Engineer: The target is a bacterial globin-sensor domain-containing protein: MSERQVVDTDTAQEFMSQILDVVDVERLAGIATELEAKSAWFQERLTSAALASMTSDGFEELLGRVFATRGKTRKTLLAMPFEDVRAWMADLLYGDDELPVRFQRFADHLDGVADNLRIDFASELLHFNDPERHWLWTRWMWDPKTKTGSVPLVTYAEYDLGGETAAEVYMKIGRAVAFVHEVGGAAGFQTISRSIFGTDVFLCCVYVVYAYTVLKMRMTQEFNKVMPGLTEFCRRLLGLHRKGPQVAAAPGA

The starting binder is a nanobody: QVQLVESGGGMVQPGGSLRLSCAASGFPVRIISMHWVRRAPGKGPEWVSTILGRVDTTYYADSVKGRFTISRDNAKNTLYLQMNSLKPEDTALYYCAKSKYILSVDPSDIDYWGQGTQVTVSS

Backbone model:
Amino acid sequence: MSERQVVDTDTAQEFMSQILDVVDVERLAGIATELEAKSAWFQERLTSAALASMTSDGFEELLGRVFATRGKTRKTLLAMPFEDVRAWMADLLYGDDELPVRFQRFADHLDGVADNLRIDFASELLHFNDPERHWLWTRWMWDPKTKTGSVPLVTYAEYDLGGETAAEVYMKIGRAVAFVHEVGGAAGFQTISRSIFGTDVFLCCVYVVYAYTVLKMRMTQEFNKVMPGLTEFCRRLLGLHRKGPQVAAAPGA
Amino acid sequence: QVQLVESGGGMVQPGGSLRLSCAASGFPVRIISMHWVRRAPGKGPEWVSTILGRVDTTYYADSVKGRFTISRDNAKNTLYLQMNSLKPEDTALYYCAKSKYILSVDPSDIDYWGQGTQVTVSS
């Protein structure tokens, strides 16, 4: 199956044109650079050796950099026996079994965490630790419960993103994202970044356009709430606003 | 060159049905948000319905919800409005409208309008 049979390149191109009407490509490239830095931070802390020596404080810092591990999810994960969670992360990232098996096993261990957030957490660990081999799958890319997300917005309707298990869907999303990445030149979003992070930013922007459209339809006369700009919303969805404590923090801006 | 041509209007009794068509050219209706907007005699434009580009998500004004259905046929490049259980207050000139964007419900994003087709609901 080729990318021309999965990805609607004309639609991806139109989305990129629409996005550039509201935000400069340089600002989007900045977000891709932030993702590169986040990934480098993950890669330093999630090597096999670093993970084996990770403390519970190090785990708490990691959760501060993951979008999915907010509020109750954070509390639930921190209440689990840390030695167990560390072993589960080691199996997910470096286990001997096939990726779908390890992915499903990790998600199944996280009792008390909502199903979508288990998946988001697993994919963030895999993706930011090895972005050239593993992909991101978050609710805003594809939500099987609501049948919404940015991936179906740029793929043909005939491409089935459904599955009986989280692992099955994860593998289908990976194939779709790989095909989306391959059309980045033709669709124009390679100008953000030639890396997979440029594709992540593009798909995030597509979702934000969708989310704002839906939100406008639900607003009332009383609801003139200030919405974040496209780039800030994208940064929130990508977990970039959730940096842990910083040594010698720069001035806010 | 973008062109929108509505048809299917006419006179119908209350409780009747009509199907409006909007033949589009110069762009694919598949990927662009499309709208129906109506203007009753002596009144300003009233949004009726929207279908989003790509995802076929639809929205309706409260006054027509449950009675009207927006749809499109991508192969024929045509937008439709199926109007059932018509009421006298549905009497208006109905316009097909194109957004400049794949996803938009904002009237200020409409860049092309048809000429309209008249719907008259009376005894």

How does it sit?

Analyst: Numbering each chain sequentially, CDR3 residues 101–103 lie against target helices around F15, Q18 and Y210. CDR2's R54 reaches the target backbone around L153, and CDR1's R30 pairs with target D8. These structures and all binding effects, however plausible, are computed rather than measured.

Engineer: Binder L103 touches target F15, V209 and Y210. Is L103→N neutral for binding?

Analyst: Yes, roughly neutral in the predictions, so the start remains the running best. Asparagine hydrogen-bonds to Y210's backbone and the pose shifts. New CDR1 contacts may offset those lost at target T213 and M217.

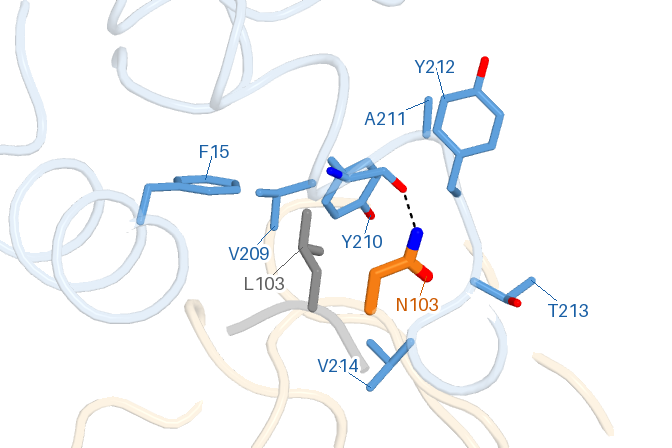
L103→N near target F15, V209 and Y210, with the old side chain gray, the new orange and target residues blue. Only one of the repeated predictions is pictured each time, with dashes for its possible hydrogen bonds; the description keeps to bonds found in a majority of the models.

Engineer: Binder R54 pairs with target D8 and bonds to the backbone of P152, L153 and T155. Is R54→P with L103→Y worth pursuing?

Analyst: No, predicted binding is far worse. No reliable pose emerges, so contacts cannot explain the loss or single out either mutation.

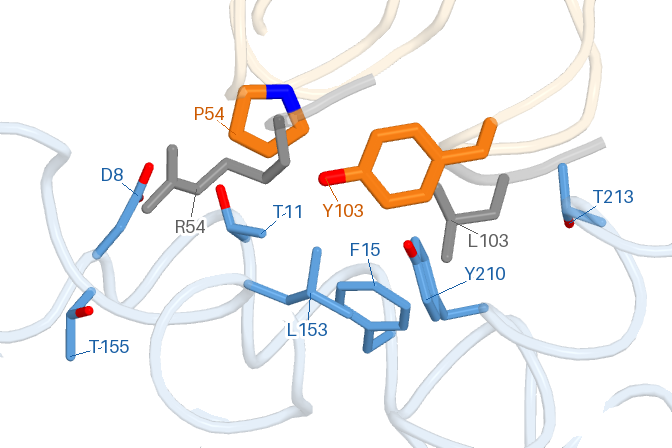
R54→P and L103→Y near target D8, F15, L153 and Y210.

Engineer: Suppose L103→V alone is introduced at that hydrophobic patch. What happens?

Analyst: Binding is expected to weaken. Valine keeps target F15 and V209 but loses Y210. Leucine and asparagine both reach that ring, suggesting it matters.

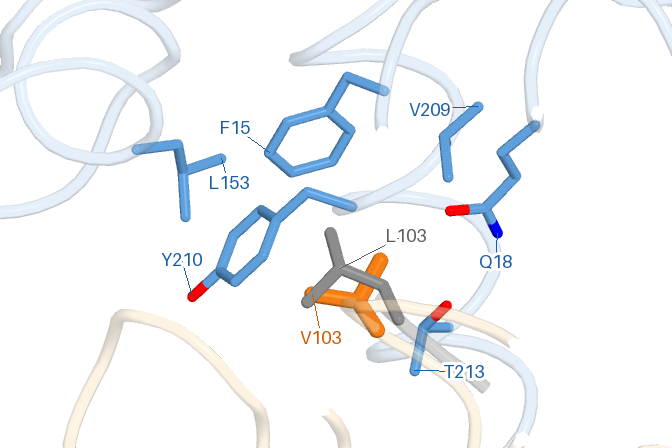
L103→V near target F15, V209 and Y210.

Engineer: Neither CDR2's T57 nor CDR3's D109 steadily touches the target. Tag T57→I with D109→Y: better, worse or tie.

Analyst: Better, by a large predicted margin, and this becomes the running best. I57 meets target V214, plausibly burying hydrophobic surface, while Y109 makes no lasting contact. Binder I31 and I32 also gain contacts with target D10 and E14. Neither mutation can take sole credit.

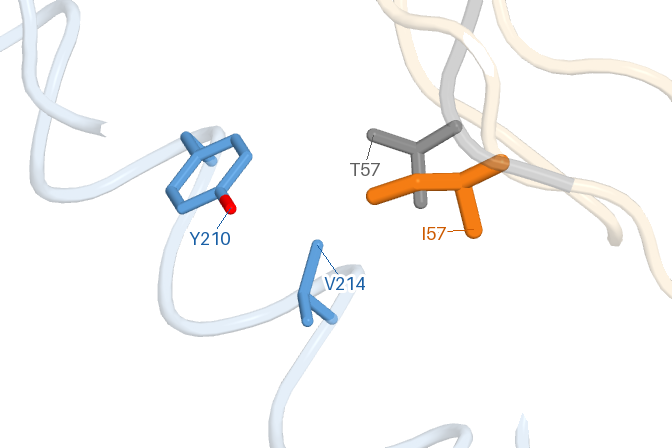
T57→I near target Y210 and V214.

Engineer: Binder R30 and K100 form salt bridges with target D8 and D21, respectively. Is R30→N with K100→L neutral?

Analyst: No, it is predicted to be strongly detrimental. Both bridges vanish, N30 finds no steady partner, and L100 only grazes target E14. Removing positive charge beside this acidic stretch probably hurts, though the mutations' shares are unknown.

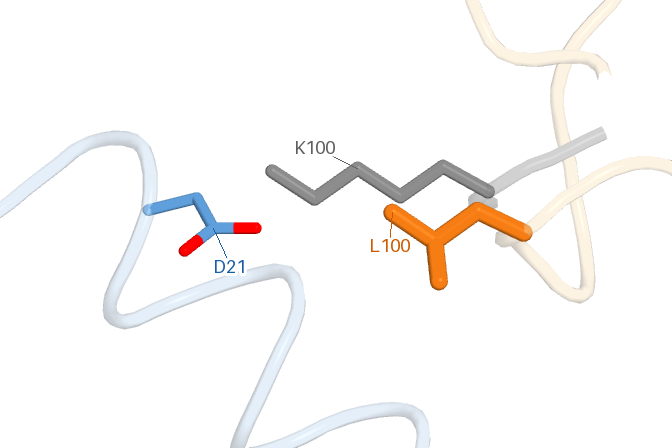
K100→L near target D21.

Engineer: Binder R54 still pairs with target D8, and Y109 has no steady partner. Is R54→E with Y109→R worth pursuing?

Analyst: No, modelled binding is worse. E54 loses the backbone hydrogen bonds and sits near D8, where like charges probably repel. R109 makes no steady contact, though it could still contribute.

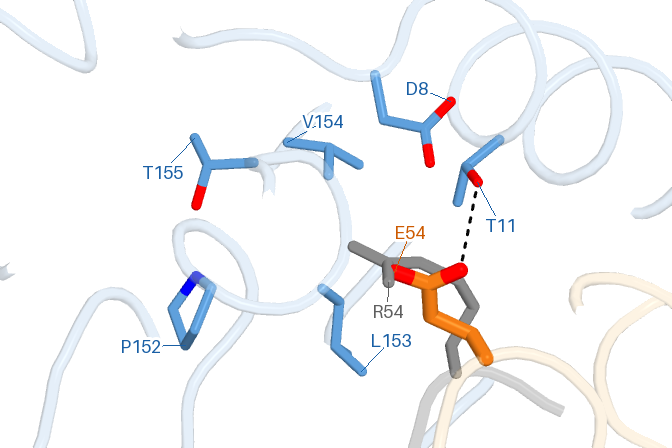
R54→E near target D8, T11 and L153.

Engineer: CDR1's I32 rests against target E14. Suppose it becomes alanine, I32→A. What happens to binding?

Analyst: It is predicted to improve, making this the running best. A32 loses that contact, but binder R30 gains a bridge to target D10 and binder Y101 regains target D21, while R54 gives up its bridge to D8. The smaller side chain may let the loops settle differently.

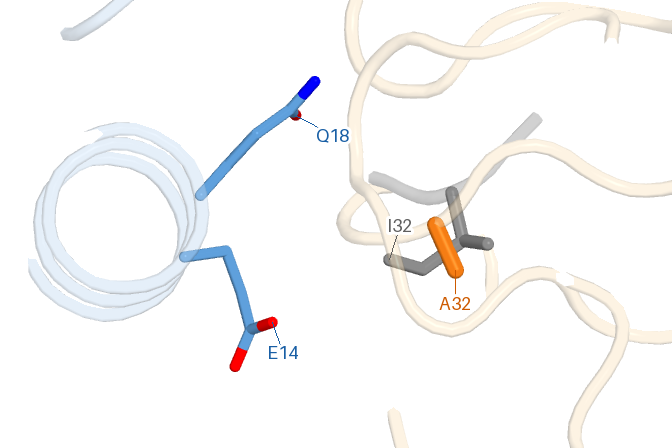
I32→A near target E14 and Q18.

Engineer: Binder K100 pairs with target D21, while Y101 lies against Q18 and hydrogen-bonds to D21. Is K100→R with Y101→G better, worse or a tie?

Analyst: Worse, by a large computed margin. Arginine preserves the bridge, but glycine loses D21 and scarcely reaches Q18. The missing ring and a floppier loop are likely causes, though neither mutation is isolated.

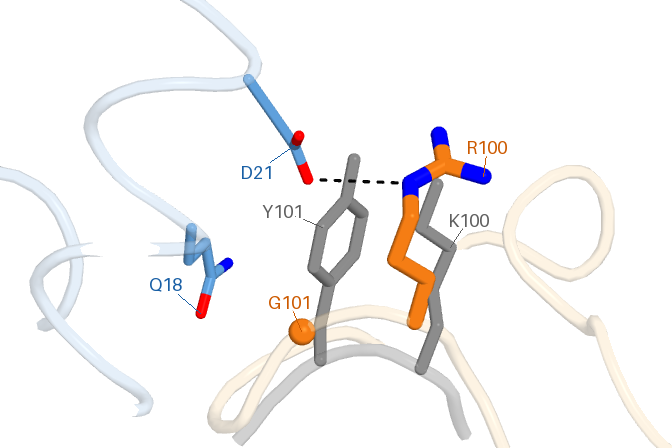
K100→R and Y101→G near target Q18 and D21.

Engineer: CDR1's I31 touches target D10 and E14, and CDR3's S104 grazes target T213. Is I31→V with S104→D neutral?

Analyst: No, the prediction is detrimental. Both positions keep their contacts, which leaves the loss unexplained.

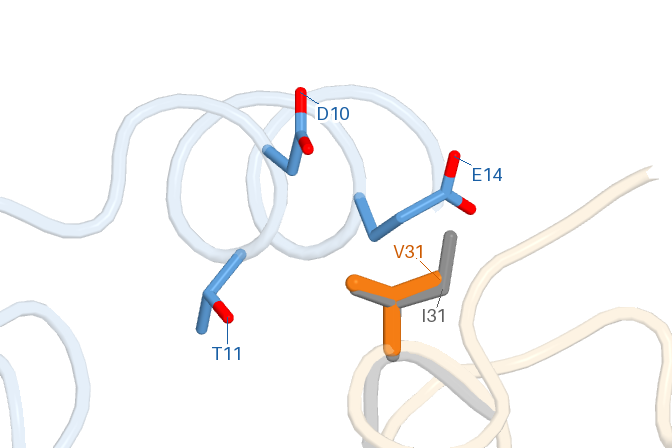
I31→V near target D10, T11 and E14.

Engineer: Binder R54 now lies against target T11 and L153, with its backbone bonds intact. Is R54→W worth pursuing?

Analyst: No, it is expected to bind far worse. Tryptophan contacts target D8 but loses the T155 bond, and binder R30 and I31 both lose target D10. Its bulk may disturb neighboring CDR1.

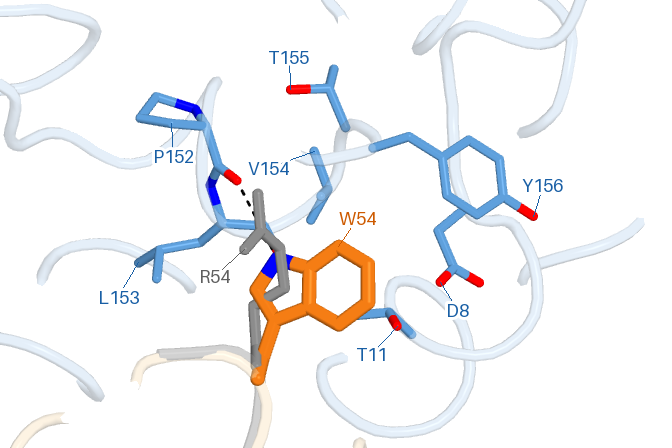
R54→W near target D8, T11, L153 and T155.

Engineer: Suppose S104→N replaces the serine brushing target T213. What happens?

Analyst: Predicted binding hardly changes, and serine stays. Asparagine also just skims T213, consistent with a peripheral position.

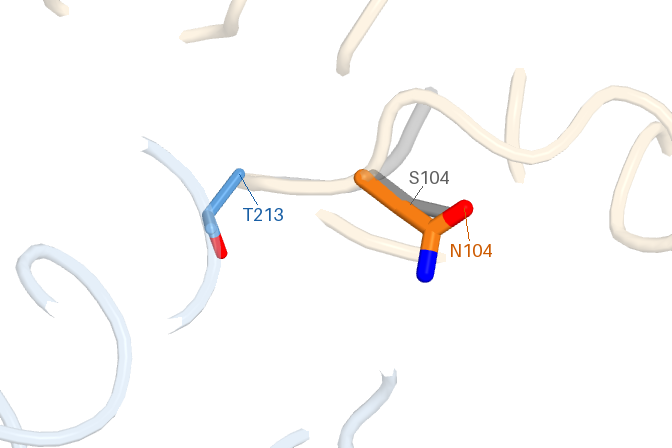
S104→N near target T213.

Engineer: Back at the positions beside target D10, E14 and T213, how would you tag I31→V with S104→T?

Analyst: A predicted tie, so neither is carried forward. The contacts persist. Since valine is tolerated here, aspartate's charge becomes the likelier cause of the earlier loss with S104→D.

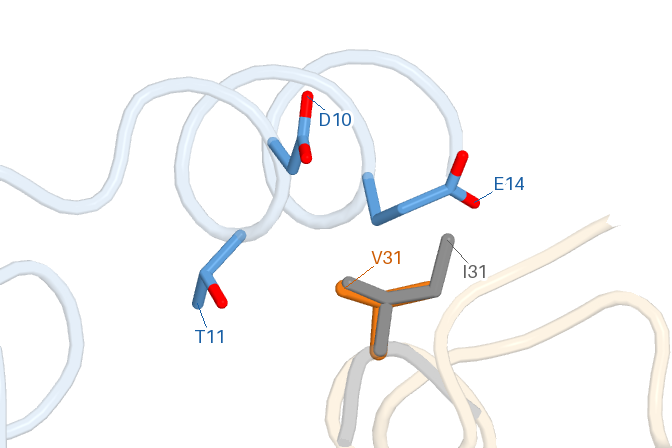
I31→V near target D10, T11 and E14.

Engineer: Is R54→E neutral on its own, replacing the arginine that holds the target backbone?

Analyst: No, it is computed to be detrimental. Glutamate hydrogen-bonds to target T11 but loses the backbone bonds and again approaches D8, supporting repulsion as a cause.

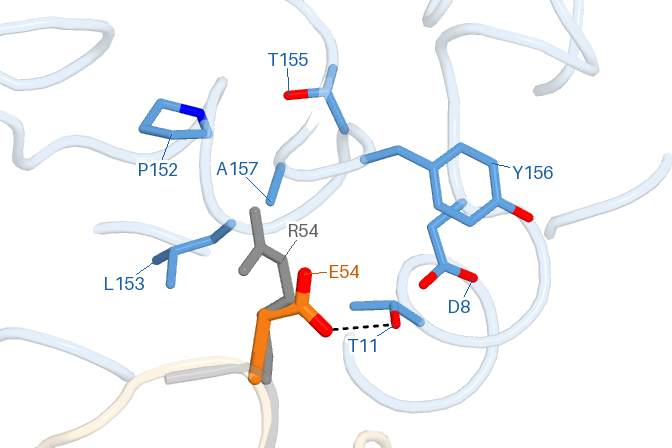
R54→E near target D8, T11 and T155.

Engineer: Binder I102 contacts target T11, E14 and F15. Is I102→L worth pursuing alongside R54→K at that backbone site?

Analyst: No, predicted binding is weaker. Leucine keeps the same partners. Lysine pairs with target D8 but retains only T155 among the backbone bonds. That loss or leucine's different shape could be responsible.

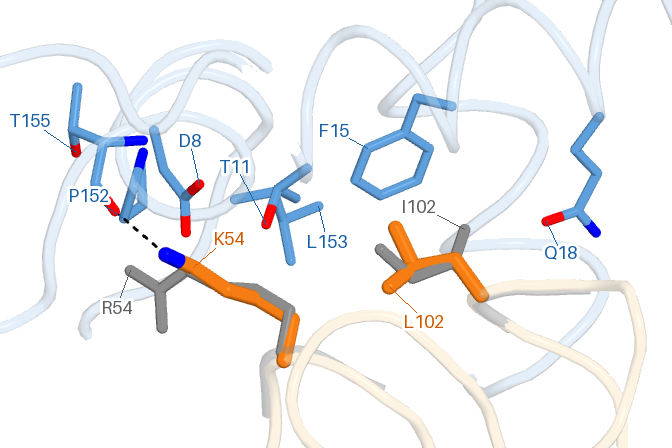
R54→K and I102→L near target D8, T11, F15 and T155.

Engineer: Suppose R54→S shortens the side chain reaching target P152, L153 and T155. What happens?

Analyst: Little change in binding is expected, and arginine stays. Serine keeps the L153 backbone bond and touches target F15, so positive charge appears dispensable here.

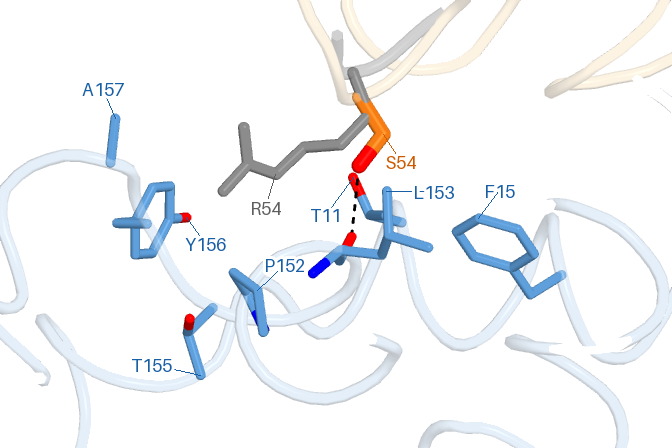
R54→S near target F15, P152, L153 and T155.

Engineer: Which design is best overall?

Analyst: The one carrying I32→A, T57→I and D109→Y, with a confidently modelled interface and far better predicted binding than the start: QVQLVESGGGMVQPGGSLRLSCAASGFPVRIASMHWVRRAPGKGPEWVSTILGRVDITYYADSVKGRFTISRDNAKNTLYLQMNSLKPEDTALYYCAKSKYILSVDPSYIDYWGQGTQVTVSS

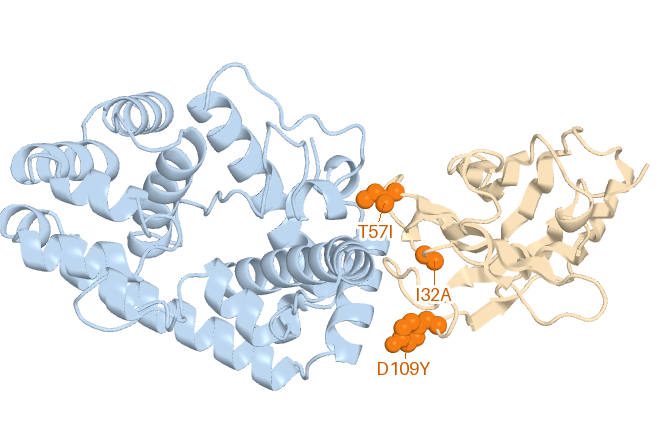
The final complex, with the target pale blue, the binder pale orange and side chains differing from the start as orange spheres.

Engineer: What does this target want from a binder?

Analyst: The predictions favor positive side chains at binder 30 and 100, facing target D8, D10 and D21, and tyrosine at 101 against Q18 and D21. Hydrophobic I102 and L103 cover target F15, with 103 long enough to reach Y210. Position 54 suits arginine or serine, bonding to the target backbone at L153.

They also favor a small residue at 32 and the I57/Y109 pair, although none of these steadily contacts the target in the final model. Avoid glutamate or tryptophan at 54 and valine at 103. Paired mutations also caution against glycine at 101, aspartate at 104, and stripping the charges from 30 and 100.